The starting design is a helical minibinder of 94 residues, and its target is the small subunit of phosphomevalonate dehydratase. How it sits there is uncertain, since modelling finds no convincing placement for it. Every structure and outcome here is a computed prediction, untested by experiment.

Target sequence: MKLKGRKIVGGKAEGEVIVSRKPLSFLGGVDPETGIVTDAESDIRGQSIAGKILVFPRGKGSTVGSYVIYALKKNNKAPKAIIVGEAETIVATGAIISDIPMVDGVDVSKLKTGMKVRVDADSGEVEILEDGE

Starting design: SRMEEKFRTGVRLLRQLVAEVAKKLENIMAAGGEDAEAQIAQNLADLNKLYEVFKDKFKDQIRKFERAFRRALREVLEGVDPKVAEMMKRVLGL

Computed backbone of the complex, before any changes:
Amino acid sequence: MKLKGRKIVGGKAEGEVIVSRKPLSFLGGVDPETGIVTDAESDIRGQSIAGKILVFPRGKGSTVGSYVIYALKKNNKAPKAIIVGEAETIVATGAIISDIPMVDGVDVSKLKTGMKVRVDADSGEVEILEDGE
Amino acid sequence: SRMEEKFRTGVRLLRQLVAEVAKKLENIMAAGGEDAEAQIAQNLADLNKLYEVFKDKFKDQIRKFERAFRRALREVLEGVDPKVAEMMKRVLGL
């Protein structure tokens, strides 16, 4: 089962998915030292994005949320890859400077927390390997 | 090389973010609400934080990065309100 999107940042990753159904804020919404989502309005509040395949529809908040993504990477708490419905400059910049594979234009409604997926951002492909726990 | 591709893409994206901040500052100034000065200050502080991250990422090529960014910034700010352009240049140390 494969989904198609557009390459934003090249690379490959495989892992467990975490899905935010709401726009995700990095500045003030994710703790850069732990990877835990702290935004009170987030549907994944209290969960860690560290080492996951992070999925969300789009970013929200400060134009410099890229700073938080970079801090996550330096702390080894960044996601393995990012899949979004629509990339914004904020998140794309963060992924570029942090060397995190990223794809946009994906139908994120097809992805659920707990799925295992393979991301080939070079081709823009997302393959569902396991339907999750 | 992969490093050169990241460099060019990084400069392009930072240029795009600068343009977005410039437009946002122009809108805040035009609206002129009670919070305008605080909003302007916050947006400038956020821009500076992001620029510092880019300098850290490209620290091994810092002269090349700053030269490329200055060229891109000049192009972006040419069409921007002179007051906004001056504030942004000051924050970025240019």

Each mutation is made in the binder and judged against the working design, meaning the best one so far.

## Mutant 1: K49→L

Should K49→L be considered a gain-of-binding mutation? Prediction: yes, and the gain is large.

The binder now takes a defined position, with L49, on its second helix, resting against target Y67. A leucine probably suits that aromatic ring better than a charged lysine, which is costly to shield from water. This mutant becomes the working design.

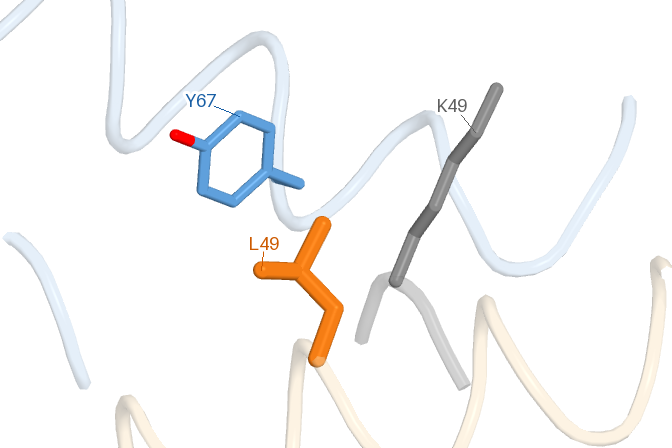
K49→L beside target Y67, with the old side chain in gray, the new one in orange and the target residue in blue. These views use one predicted model apiece and draw its polar contacts as dashes; the discussion ignores those that don't recur across predictions.

## Mutant 2: L17→H

How would you rate L17→H: does it help, hurt or make no difference? Prediction: it hurts.

On the first helix, L17 lies against target T63 and T89. Histidine keeps T89 and hydrogen-bonds to target T93 but gives up T63, while binder L50 loses target S66. The new bond apparently fails to repay the lost nonpolar packing, and leucine stays.

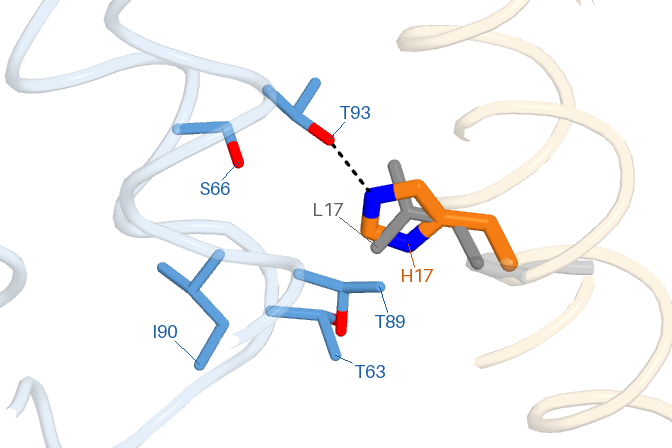
L17→H with target T63, S66, T89 and T93.

## Mutant 3: F54→D

Does F54→D strengthen or weaken the complex? Prediction: it weakens it greatly.

F54, on the second helix, covers target T93 and I97. With aspartate there, the binder can no longer be placed reliably. The likely cause is that a large hydrophobic ring gives way to a short, charged group facing a mostly nonpolar patch.

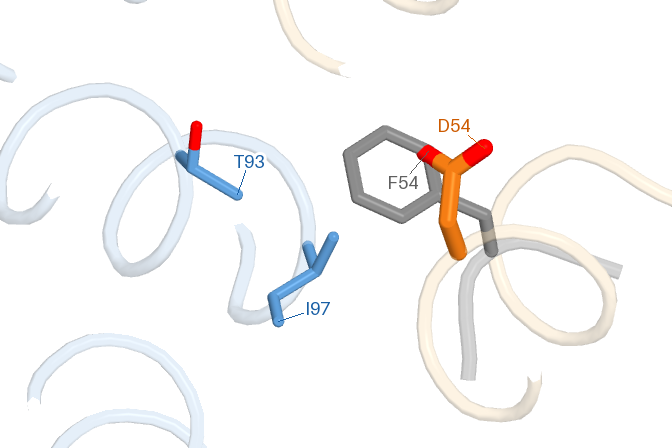
F54→D laid onto the working design's pose, with target T93 and I97.

## Mutant 4: V53→R

Does V53→R count as a gain of binding? Prediction: no, it is a large loss.

V53 nestles among target Y67, Y70 and I97, whereas the arginine mutant has no dependable position on the target. A long, charged side chain plausibly fits this hydrophobic nook in neither size nor chemistry.

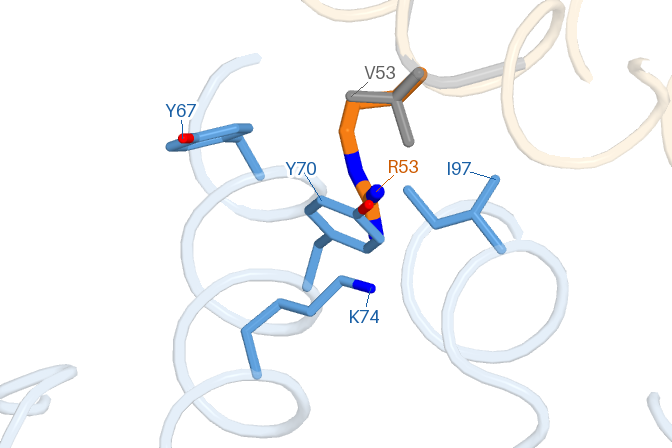
V53→R laid onto the working design's pose, with target Y67, Y70, K74 and I97.

## Mutant 5: L50→V

Is L50→V helpful, harmful or neutral? Prediction: about neutral.

From the second helix, L50 presses against target T63, S66 and Y67. The shorter valine only grazes target T63, S66 and T93. The contacts do not explain why this looser fit carries no clear cost. The working design keeps leucine.

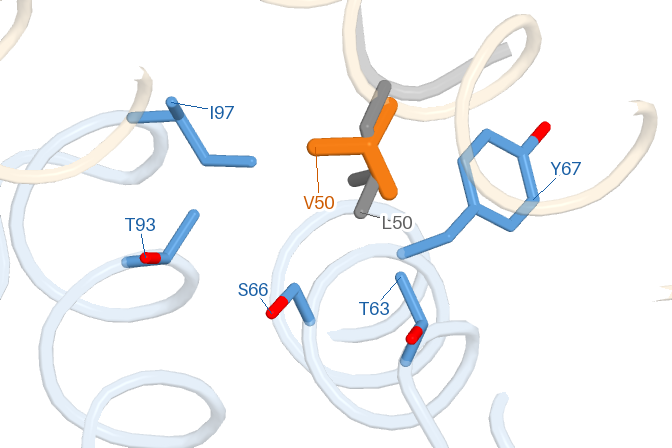
L50→V with target T63, S66, Y67 and T93.

## Mutant 6: V53→F

Is the complex stronger or weaker with V53→F? Prediction: much weaker.

Phenylalanine might seem a natural partner for valine's neighbours, target Y67, Y70 and I97, yet no convincing arrangement of the complex remains. Since arginine also fares badly here, bulk is the likely common problem.

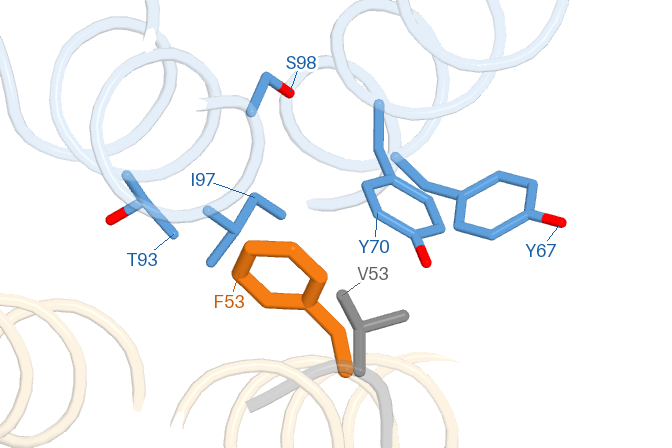
V53→F laid onto the working design's pose, with target Y67, Y70 and I97.

## Mutant 7: T9→M

Should we expect T9→M to gain binding? Prediction: no, it loses a great deal.

T9, on the first helix, sits against target I96. Methionine is more hydrophobic, which ought to suit an isoleucine, but the binder's placement becomes uncertain. Perhaps there is room only for a compact side chain.

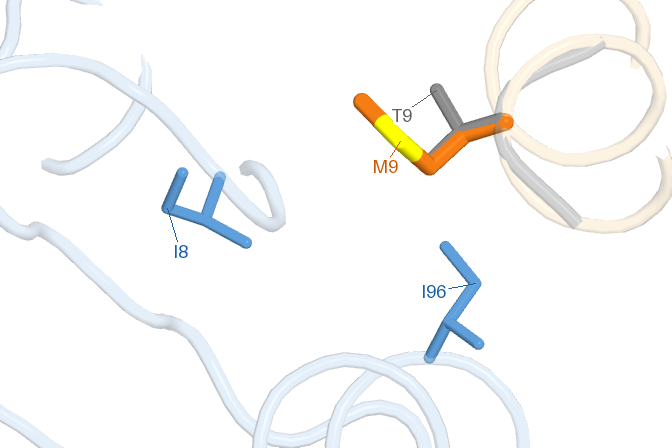
T9→M with target I8 and I96.

## Mutant 8: L47→F

Does L47→F help, hurt or leave things as they are? Prediction: it helps greatly.

Neither residue at this second-helix position makes a lasting contact with the target. Elsewhere, binder L50 trades target Y67 for T93, and binder F54 loses target T93 and I97. These changes do not explain the gain, though the ring may alter how the binder's helices settle together. F47 joins L49 in the working design.

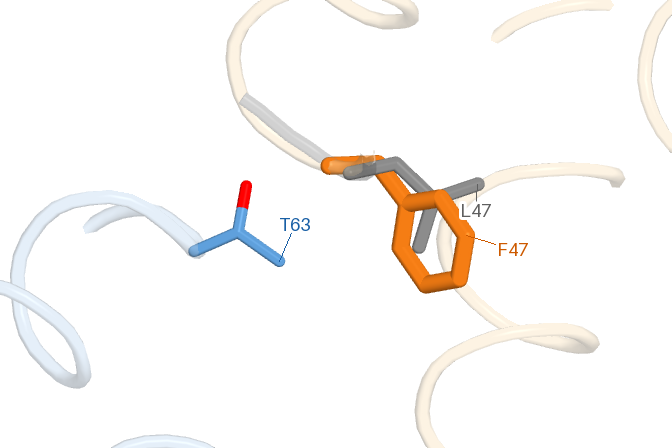
L47→F with target T63.

## Mutant 9: L17→S

Does L17→S strengthen or weaken the hold on the target? Prediction: it weakens it.

Where leucine leans on target T63 and T89, the small, polar serine merely brushes target T89 and T93. Serine and histidine both lose T63, which suggests that this position needs leucine's nonpolar reach.

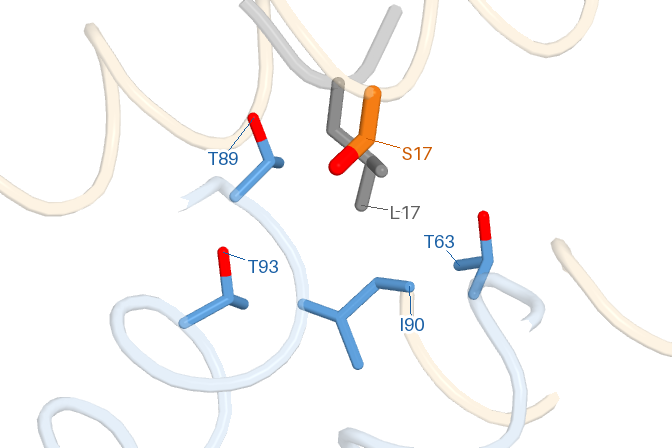
L17→S with target T63, T89 and T93.

## Mutant 10: L50→V

With F47 in place, is L50→V a gain-of-binding mutation? Prediction: yes, it gains binding.

In this background, L50 meets target S66 and T93. Valine meets target S66 and Y67 instead, and binder F54 recovers target I97. The smaller side chain may let the second helix seat better. The same mutation is about neutral alongside L47, so its value depends on its surroundings. The working design now carries F47, L49 and V50.

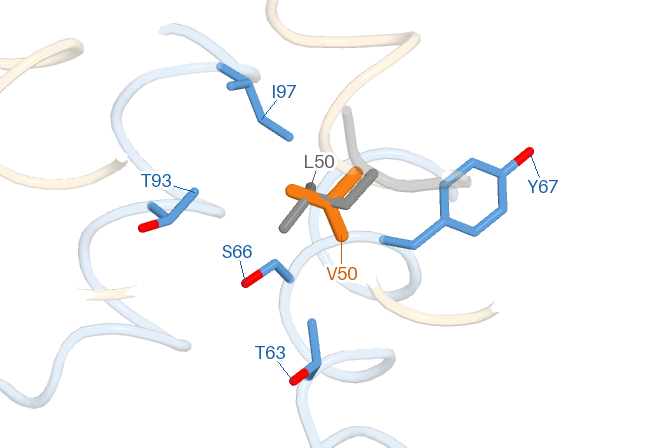
L50→V with target S66, Y67, T93 and I97.

## Mutant 11: K57→E

How does K57→E rate: helpful, harmful or neutral? Prediction: harmful.

K57, on the second helix, lies along target I97 and forms a salt bridge with target D99. Glutamate instead packs against and hydrogen-bonds to target Y70, and pairs with target K74. Binder R2 also picks up target D99, and binder V50 reaches target T63. Despite these additions, lysine's original interactions appear to be worth more.

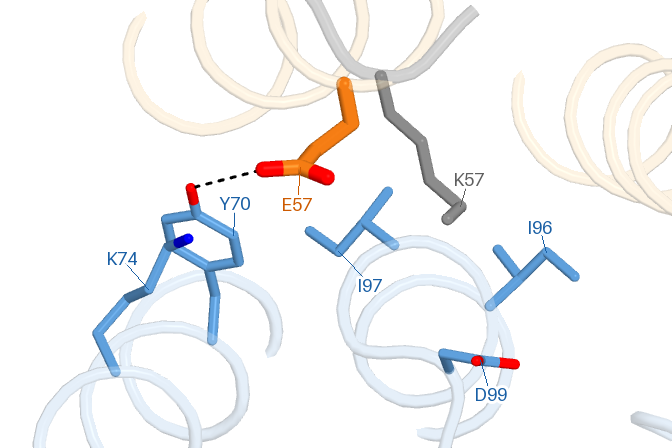
K57→E with target Y70, K74, I97 and D99.

## Mutant 12: Q16→Y

Will Q16→Y strengthen or weaken the complex? Prediction: it weakens it severely.

Q16, on the first helix, rests on target T89. With tyrosine, the binder has no well-defined position. The rigid ring may be unable to fit where the slimmer, flexible glutamine does.

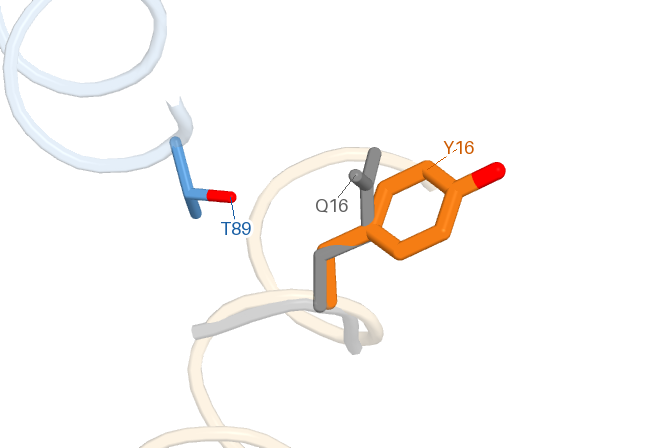
Q16→Y laid onto the working design's pose, with target T89.

## Mutant 13: V53→W

Would you call V53→W a gain-of-binding mutation? Prediction: no, binding falls sharply.

The largest side chain replaces the valine tucked among target Y67, Y70 and I97, and the binder again lacks a reliable placement. Arginine, phenylalanine and tryptophan are all much bigger than valine, so their shared outcome points to a tight space.

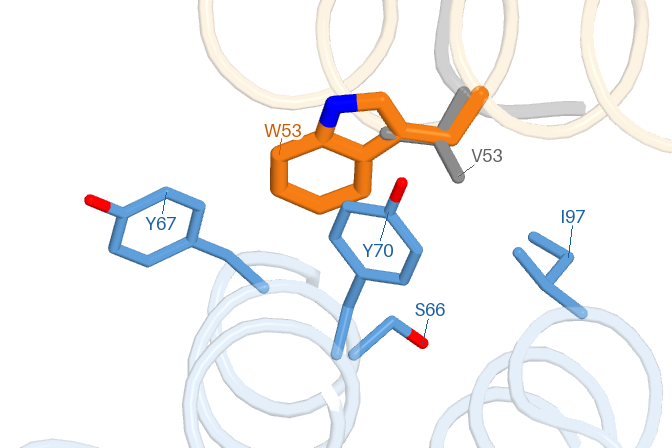
V53→W with target S66, Y67, Y70 and I97.

## Mutant 14: F58→H

Does F58→H help, hurt or do neither? Prediction: it hurts badly.

F58, on the second helix, makes only glancing contact with target I96, yet histidine leaves the whole arrangement in doubt. So light a contact hardly explains the loss. The phenylalanine may support the binder's own hydrophobic core, a job for which a polar ring is less suited.

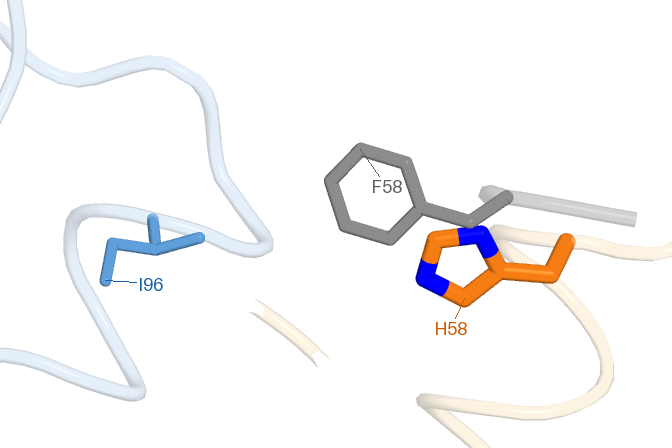
F58→H with target I96.

## Mutant 15: D46→N

Does D46→N make the complex stronger or weaker? Prediction: weaker.

Aspartate and asparagine are nearly the same shape, and both lie against target V64 from the second helix. The negative charge may matter, but the contacts do not show why.

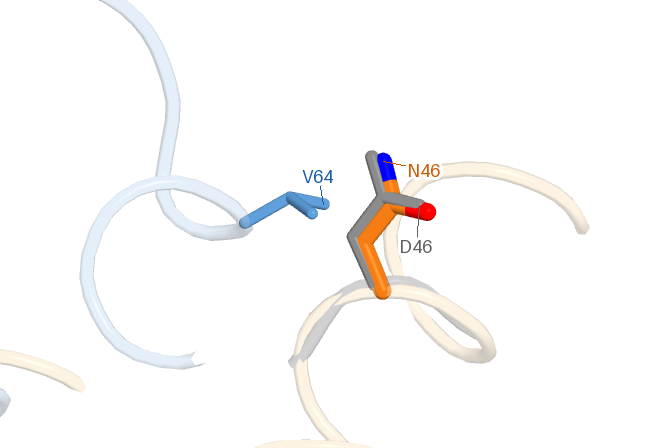
D46→N with target V64.

## Mutant 16: K57→R

Should K57→R be considered a gain of binding? Prediction: no, binding is about the same.

Arginine preserves lysine's contact with target I97 and its salt bridge with target D99. It adds packing against D99 and a hydrogen bond to the backbone of target I96, with no clear benefit. Taken with the glutamate mutant, this suggests that positive charge is what counts. Lysine stays.

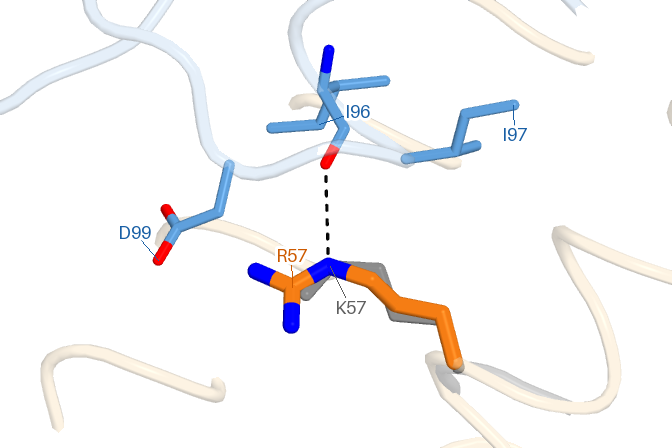
K57→R with target I96, I97 and D99.

## The final design

The best design overall is mutant 10, which carries L47→F, K49→L and L50→V. It is predicted to bind far better than the start, with a confidently modelled interface.

Final sequence: SRMEEKFRTGVRLLRQLVAEVAKKLENIMAAGGEDAEAQIAQNLADFNLVYEVFKDKFKDQIRKFERAFRRALREVLEGVDPKVAEMMKRVLGL

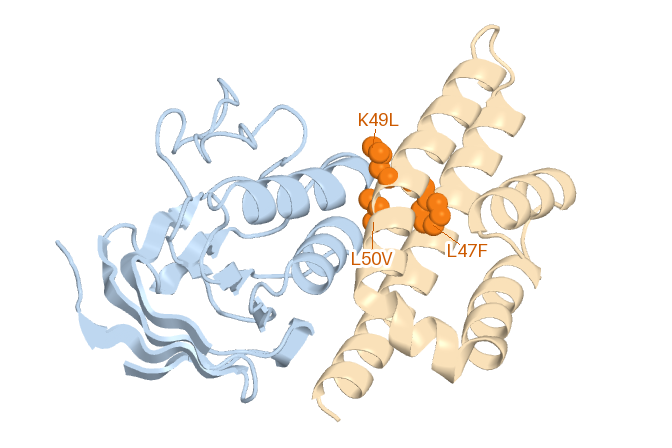
The whole final complex, with the target in pale blue, the binder in pale orange and the side chains that differ from the start as orange spheres.

## What does this target want from a binder?

The predictions favor two helices laid across a largely helical, uncharged patch of the target, with salt bridges at its edge. On the binder's second helix, they favor leucine at 49 against target Y67, a compact valine at 53 among target Y67, Y70 and I97, and a hydrophobic ring at 54 against I97. Phenylalanine is preferred at 47 and 58 despite little or no target contact, and with F47 present, valine beats leucine at 50. Position 57 does best with lysine or arginine facing target D99, and 46 with aspartate beside target V64.

On the first helix, the favored residues are a small threonine at 9 against target I96, glutamine at 16 against target T89, and leucine at 17 across target T63 and T89. Other modelled contacts are not probed by these mutants: binder E5 and K6 pair with target K7 and D99 respectively, binder L13 covers target A92 and I96, and binder E20 hydrogen-bonds to target T89.

The predictions argue against extra bulk at binder positions 9, 16 and 53, polar replacements at 17, 54 and 58, lysine at 49, a neutral amide at 46 and a negative charge at 57. Across this interface, they favor side chains that match the space and charge available, even over ones that add hydrogen bonds.